User: What surface does this 84-residue minibinder cover on its target, an RNA polymerase sigma subunit from Clostridium?

Target: MSIFSSRKREKILENYLESNSDKLYRLAFVYVKNKNESLDILQDSIVKAYKNINKIKDMKALEKWINKILINTALDYLRKRSRIVYCDDIFKNIELIEDNNSELIESVDNLPEDLKTVIILKYFHGYTINEVSEILEISVPTVKNRLHKALNFLRKEFKEGSYE

Starting binder: MPEIDPEDAEYFLEYARRFSPEAYAELKAALARDPIGSLRYVHYLIREGREHFSPEELAELRERLLRVQLRALRQAIGLDPPPR

Backbone model:
Amino acid sequence: MSIFSSRKREKILENYLESNSDKLYRLAFVYVKNKNESLDILQDSIVKAYKNINKIKDMKALEKWINKILINTALDYLRKRSRIVYCDDIFKNIELIEDNNSELIESVDNLPEDLKTVIILKYFHGYTINEVSEILEISVPTVKNRLHKALNFLRKEFKEGSYE
Amino acid sequence: MPEIDPEDAEYFLEYARRFSPEAYAELKAALARDPIGSLRYVHYLIREGREHFSPEELAELRERLLRVQLRALRQAIGLDPPPR
């Protein structure tokens, strides 16, 4: 690996980022819909891009490669935010939630973490099975299996806890 | 798969229409393709809608969204029948 080749790649990356930072910010914003998180995602993605620029096989694919880094970084932020912030959003209308729904929310909260995450992403964030697979970096069959287990857990918990 | 009651779908579409023509088109297409997945666009309307909707309208939108999401989950576990 020549030092000249590494510096050339970094210059190409620098020029790309200078010309396209607004576009990349807006891409992050599509996922997180939050200004501060979008800026954090952009900054984290830039750091990751410089660390890994020499691993790219074909510099013609730079745009696609940068977008993939940005999207994966945004999905990481969503994974953390989903677990905490989404629960807050659900409970903002707690006074209007019927007793049956309160028990269901509690049952979801009692799921093992990996099953809970799939239920939250699928049913409360509306991601497709493929999108959940990408967010969690697990196979589509694994997502489907976790959904199946989560739904069975909820069926069991709800039937055992409530016979109305 | 869980379905969204047509009245709820139209309720969300009315909010999307008031937000922008693009939001309406996106939500309408999403509802036809993946009804549960379309609710992600309602989250977007809530987060970005402070300049388009009153606090009371945003609260009503959040409440309706939560009801629809919980109904979809209840359908998936066999507690409620699908809407007609």
């Amino acid at each position: 690996m020549s030092i000249f080749s590494s510096r050339k790649r970094e210059k190409i990356l620098e020029n790309y980022l200078e010309s396209n930072s607004d576009k990349l910010y807006r891409l992050a914003f599509v996922y997180v819909k939050n200004k501060n998180e979008s800026l954090d995602i952009l900054q984290d993605s830039i750091v990751k891009a410089y660390k890994n620029i020499n691993k790219i096989k074909d510099m013609k694919a730079l745009e696609k490669w940068i977008n993939k880094i940005l999207i994966n970084t945004a999905l990481d932020y969503l994974r953390k935010r989903s677990r905490i912030v989404y629960c807050d959003d659900i409970f903002k209308n707690i006074e209007l939630i019927e007793d049956n729904n309160s028990e269901l929310i509690e049952s979801v909260d009692n799921l093992p973490e990996d099953l809970k995450t799939v239920i939250i992403l699928k049913y409360f964030h509306g991601y497709t099975i493929n999108e959940v697979s990408e967010i969690l970096e697990i196979s589509v069959p694994t997502v489907k299996n976790r959904l199946h287990k989560a739904l069975n857990f909820l069926r069991k918990e709800f039937k055992e806890g409530s016979y109305e | 798969m869980p379905e969204i009651d047509p009245e709820d779908a139209e309720y969300f579409l009315e909010y999307a229409r008031r937000f922008s023509p693009e939001a309406y088109a996106e939500l309408k297409a999403a509802l036809a393709r993946d009804p549960i997945g379309s609710l992600r666009y309602v989250h977007y309307l809530i987060r970005e809608g402070r300049e388009h909707f009153s606090p009371e309208e945003l609260a009503e939108l959040r409440e309706r969204l939560l009801r629809v999401q919980l109904r979809a989950l209840r359908q998936a576990i066999g507690l409620d029948p699908p809407p007609r």

Expert: It covers a largely helical surface with a hydrophobic patch formed by target L104, I105, I119, Y123, F124, L151, L154 and F158. Binder helix 4 lays L70, L73, A76 and I77 across that patch. Nearby, binder H43 and Q69 hydrogen-bond to the backbone of target F124, and binder R40 forms a salt bridge with target E131.

All structures and changes in binding here are computed, not measured. Each design is built from and compared with the best so far, called the reference.

User: What happens with the binder mutations R40F, R67Q and Q69L?

Expert: Predicted binding is reduced, and no reliable pose emerges. Phenylalanine cannot keep the salt bridge to target E131, nor leucine the side-chain hydrogen bond to target F124, so either loss may contribute. Binder R67 has no steady contact to lose. The starting design remains the reference.

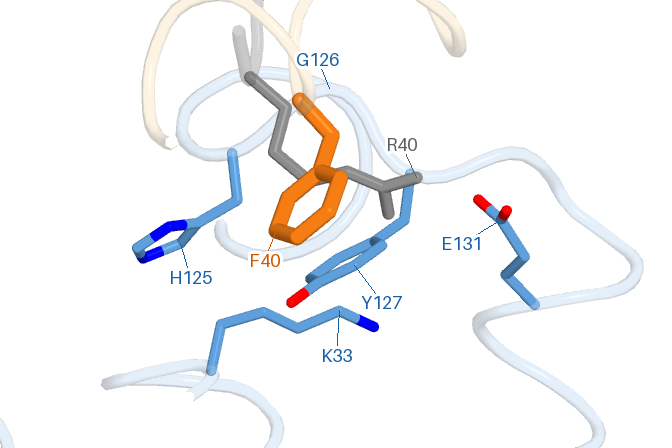
R40F near target H125, Y127 and E131, with the old side chain gray, the new one orange and target residues blue. Here and below, any dashes link polar atoms that lie close in one sampled model; the text goes by what most predictions agree on, which may be fewer bonds.

User: What about L39F with A59E?

Expert: Predicted affinity rises sharply, making this the new reference. On helix 3, F39 rests against target Y123, whereas leucine has no lasting contact, and binder I36 now reaches that tyrosine too. Position 59, on helix 4, has no steady partner before or after. The larger aromatic side chain probably extends the interface, though the two mutations are not tested separately.

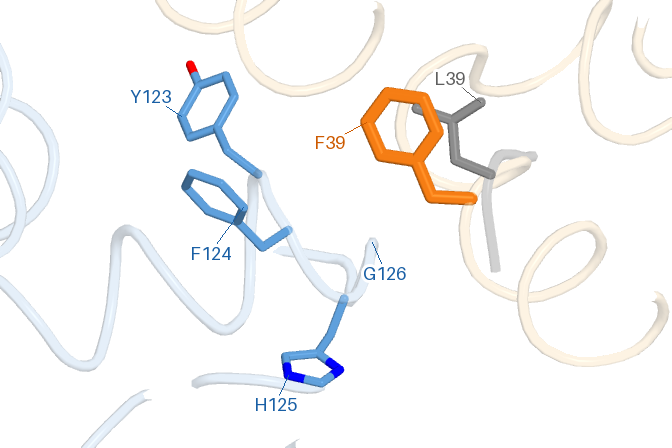
L39F beside target Y123, F124 and H125, with the old binder overlaid on the new pose.

User: And S20G with I36V?

Expert: Predicted binding is essentially unchanged, so neither is kept. Binder loop position 20 engages the target in neither form. Valine at 36 still meets target Y123, suggesting that a smaller branched side chain suffices.

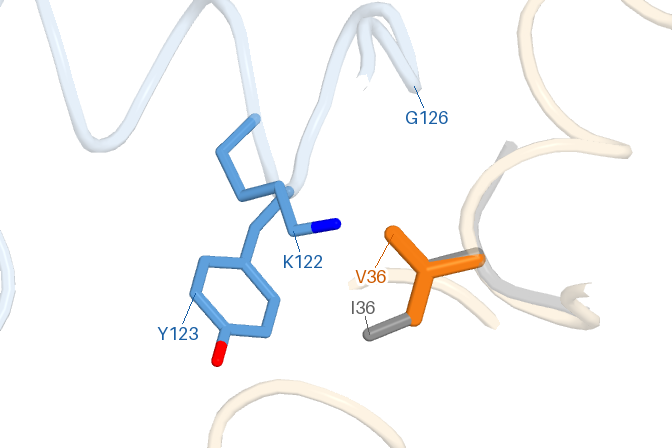
I36V near target K122, Y123 and G126, with the old binder overlaid on the new pose.

User: How do R40V, Q69G and L73M fare?

Expert: This design is predicted to bind far worse and is dropped. V40 stays against target G126 and Y127 and adds contacts with K33 and H125, but loses the salt bridge. G69 gives up the hydrogen bond to target F124 and only grazes the surface. M73 keeps leucine's partners and adds target V108. The lost polar interactions may be responsible, although flexible methionine could also fit less well.

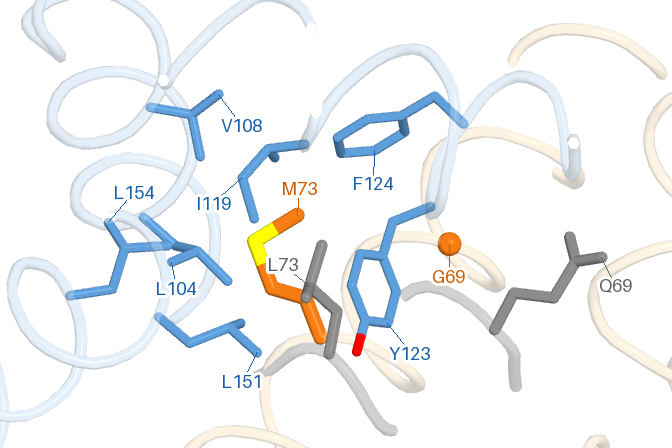
L73M and Q69G among target L104, V108, Y123, F124 and L154.

User: What do D34N and L73E do?

Expert: Predicted affinity falls steeply, with no dependable pose, and the reference stands. Binder D34, in a loop, merely brushes target T128, whereas L73 nestles among target L104, I119, Y123, F124 and L154. Burying a carboxylate among those nonpolar groups is the likelier problem, because it must shed water without gaining a charged partner.

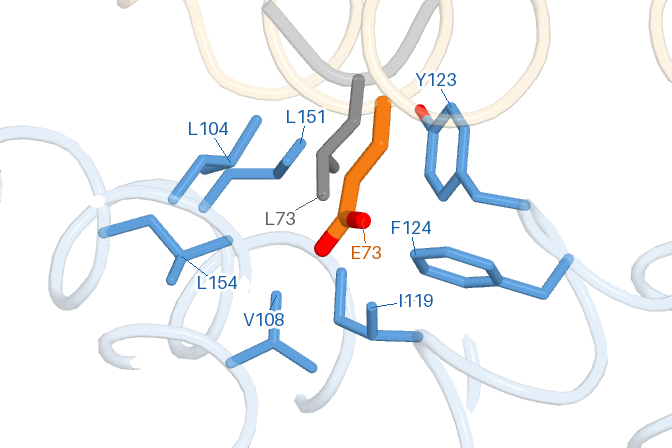
L73E overlaid on the earlier pose, among target L104, I119, Y123, F124 and L154.

User: How about I36Y, R47T and I77L?

Expert: Predicted binding stays about level, and none is carried forward. Y36 spreads across target K122, Y123 and G126, T47 reaches target F29, and L77 retains target L151, L154 and R155. The pose shifts, creating a salt bridge from binder E26 to target R26 but removing binder F39's packing and H43's hydrogen bond. Gains and losses plausibly cancel.

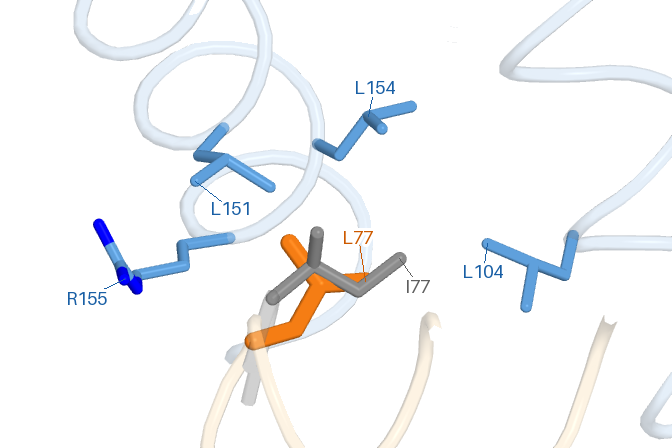
I77L beside target L104, L151, L154 and R155.

User: What comes of L73V with I77Y?

Expert: Predicted binding is greatly reduced, so both are discarded. The shorter V73 no longer reaches target I119 or L154, while the bulky Y77 adds target L104 and F158. The binder moves, its A76 losing a backbone hydrogen bond to target R155 as its R74 gains one to target N100. Extra bulk at 77 apparently cannot make up for an underfilled site at 73, and may itself disturb the fit.

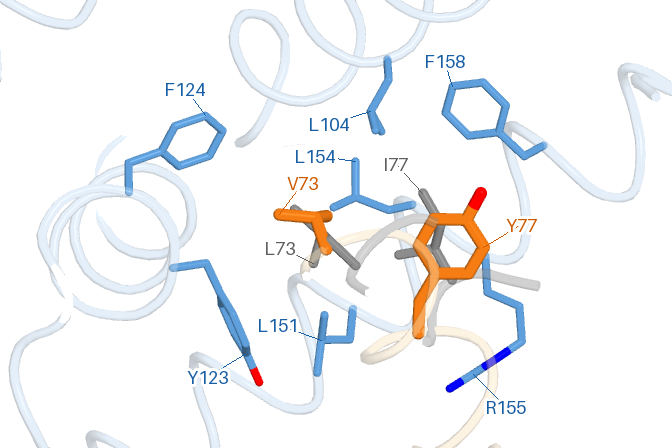
L73V and I77Y against target L104, Y123, L154, R155 and F158.

User: And L73Q, A76R, I77F and L79V together?

Expert: The design is predicted to bind much worse and cannot be placed with confidence. In the reference, which stays, these binder positions cover the hydrophobic patch from target Y123 to F158. A polar glutamine at 73 and a long, charged arginine at 76 seem poor matches, but the effects cannot be separated.

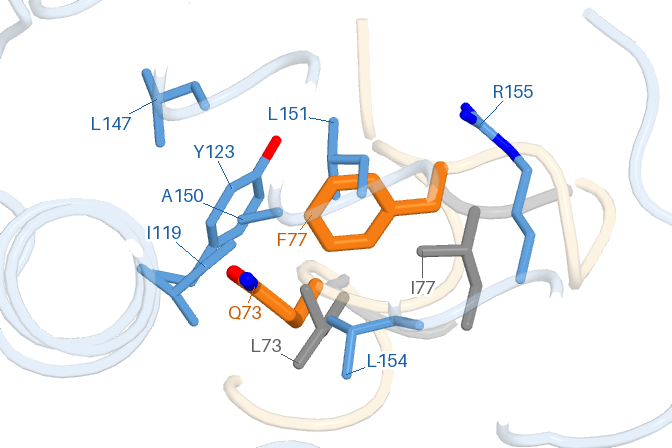
L73Q and I77F overlaid on the earlier pose, near target I119, Y123, L151 and L154.

User: What about R40E, I77M and L79V?

Expert: Predicted affinity holds roughly steady, leaving the reference in place. In a shifted pose, E40 pairs with target R81 in place of E131, which may explain why reversing the charge is tolerated. M77 trades target L151 for L104 and F158, and V79, in the loop after helix 4, still touches target F158.

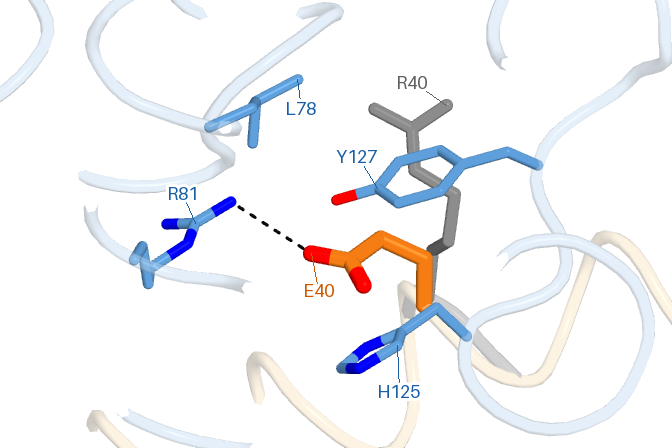
R40E near target R81, H125 and Y127, with the old binder overlaid on the new pose.

User: How does a design with R62H, R67P and L70G compare?

Expert: Predicted affinity falls a long way, and it is set aside. Binder L70 sits against target N101, L104, I105 and F124, packing that glycine almost entirely loses. Positions 62 and 67 contribute little contact, but proline and glycine both tend to destabilize helices, so helix 4 may suffer as well. The pose also shifts, separating binder I36 from target Y123.

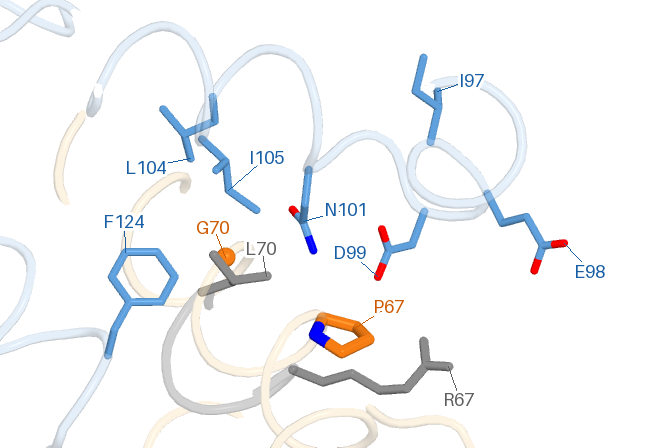
L70G and R67P near target I97, N101, L104, I105 and F124.

User: What happens with F39N and R67K?

Expert: Predicted binding is reduced, so the reference is retained. N39 hydrogen-bonds to the backbone of target Y123 and touches H125, but the ring packing against Y123 is gone. Position 67 stays positive and peripheral. The new polar contact is probably an inadequate substitute for the aromatic one.

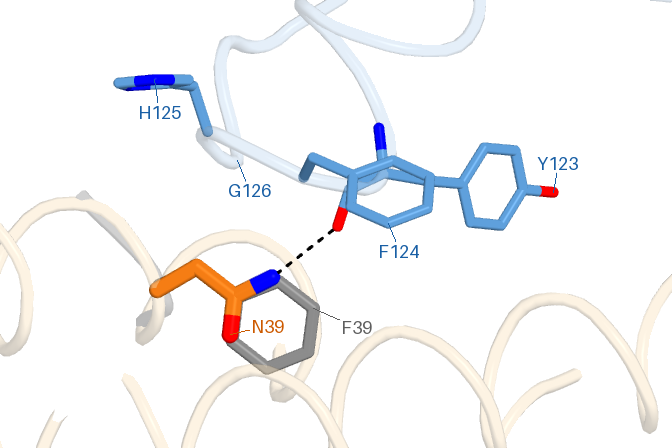
F39N beside target Y123 and H125, with the old binder overlaid on the new pose.

User: And I36V, H43N and R67Q?

Expert: Predicted binding is about the same, and the reference does not change. V36 touches target K122 as well as Y123, and Q67 only skims target L96. On helix 3, N43 loses histidine's packing against target H125 but preserves the hydrogen bond to the F124 backbone, so an amide appears to be an adequate donor.

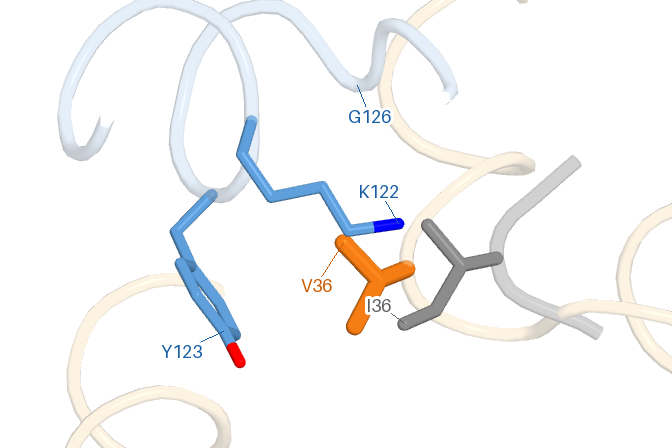
I36V beside target K122, Y123 and G126.

User: What do E60A and R67E do?

Expert: They leave predicted affinity practically unchanged and are not kept. Neither helix 4 position has a steady target partner afterward, and R67 has only glancing ones beforehand, which may be why charge matters little here. Elsewhere, binder R74 gains a hydrogen bond to target N100, while binder L79 loses target F158.

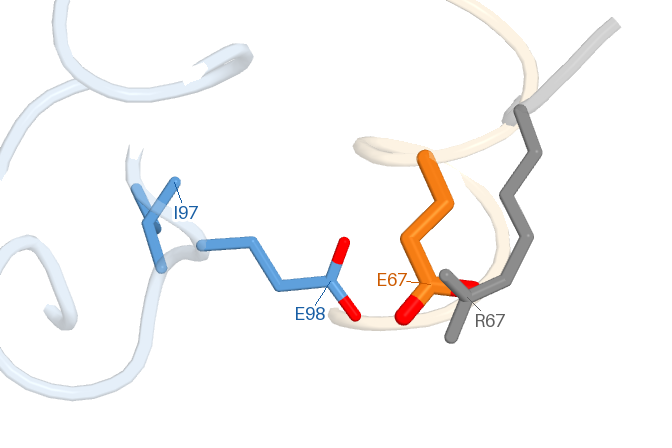
R67E near target I97 and E98.

User: How about I36V, R40K and H43N?

Expert: This design is predicted to bind better and becomes the reference. K40 keeps the salt bridge to target E131 and the contact with G126, gives up Y127, and adds a backbone-to-backbone hydrogen bond with target H125. V36 and N43 make the same contacts as in the neutral design containing R67Q. That points to lysine, perhaps because it lets the backbones settle together, though the two designs also differ at 67.

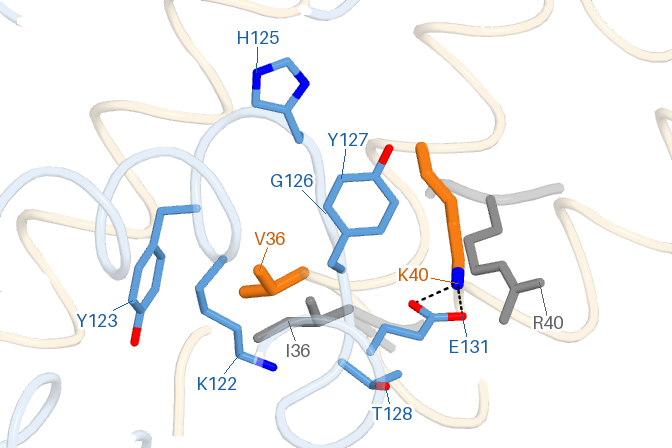
R40K and I36V near target K122, Y123, H125, G126 and E131.

User: What follows from F39L, K40R, Q69R and P82R?

Expert: Predicted binding is sharply reduced, no convincing pose emerges, and all are rejected. Two mutations restore starting residues, removing the ring that meets target Y123 and the lysine facing target E131. Q69R puts a longer, charged group where glutamine fits against target F124, while binder P82 has no steady contact. The changes at 39, 40 and 69 could each contribute.

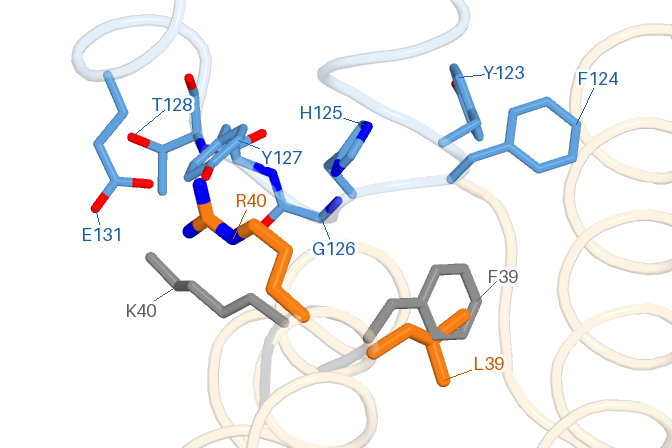
K40R and F39L overlaid on the earlier pose, near target Y123, H125 and E131.

User: And D34V, E63A, L70Y and A76V?

Expert: Predicted affinity falls substantially, so the reference holds. Y70 gains target I90 and I97 while losing N101, V76 adds target L151, A63 meets target L96, and V34 has no steady partner. Elsewhere, binder V36 loses target K122 and binder I77 loses target L151. These contacts do not clearly explain so large a fall, though crowding at 70 or 76 is possible.

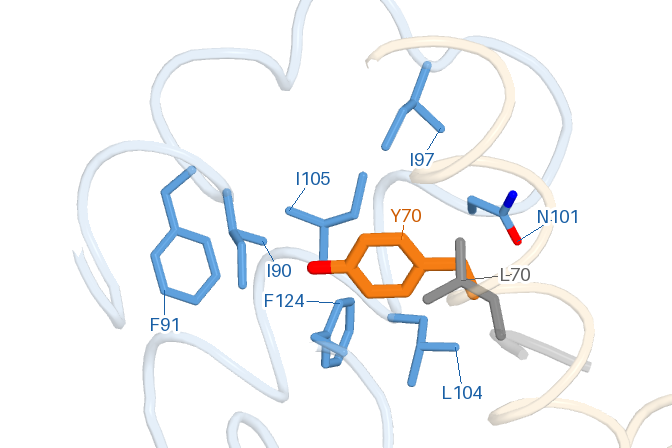
L70Y among target I90, I97, L104, I105 and F124.

User: What about M1E, L45I, I77M and L79M?

Expert: Predicted binding is improved, and all four are carried forward. M77 exchanges target L151 for L104 while keeping L154, R155 and F158, and M79 stays against target F158. Binder positions 1 and 45 have no steady target contact. Flexible methionines may mold well to this end of the patch, but I77M also appears in a neutral design, and no single mutation can be credited.

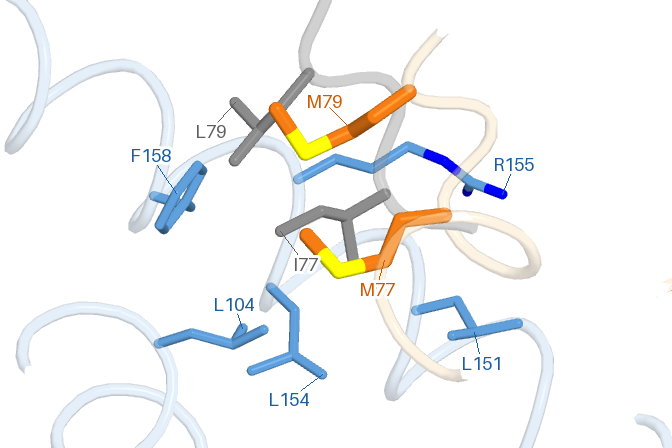
I77M and L79M against target L104, L154, R155 and F158.

User: Which design is best overall?

Expert: The one just described: EPEIDPEDAEYFLEYARRFSPEAYAELKAALARDPVGSFKYVNYIIREGREHFSPEELEELRERLLRVQLRALRQAMGMDPPPR

It carries M1E, I36V, L39F, R40K, H43N, L45I, A59E, I77M and L79M. It is predicted to bind far better than the start, with a confidently modelled interface.

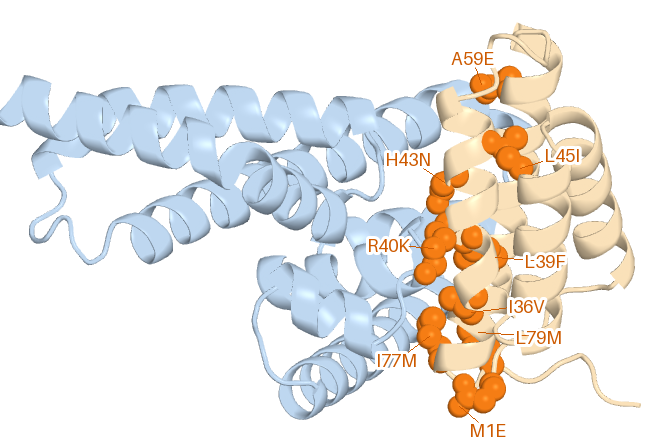
The whole final complex, with the target pale blue, the binder pale orange and side chains that differ from the start as orange spheres.

User: What does this target want from a binder?

Expert: The predictions favor a nonpolar face on helix 4: leucines at 70 and 73 against target L104 and F124, a small alanine at 76, and aliphatic side chains such as methionine at 77 and 79 toward target F158. On helix 3, they favor phenylalanine at 39 against target Y123, supported by a hydrophobic residue at 36.

Beside that packing, they favor hydrogen-bond donors for the target F124 backbone, with glutamine at binder 69 and asparagine or histidine at 43. Lysine at 40, facing target E131, features in the best designs, although a positive charge there does not appear essential. Binder positions 20, 60 and 67 seem tolerant, apart from proline at 67.

Because the mutations come in groups, the warnings are inferences too. The predictions argue against glycine or proline within helix 4, extra bulk at 70 or 76, and losing F39 or Q69. Most consistently, they favor keeping L73: every design that replaces it, whether with a charged, polar, shorter or more flexible side chain, is predicted to bind far worse.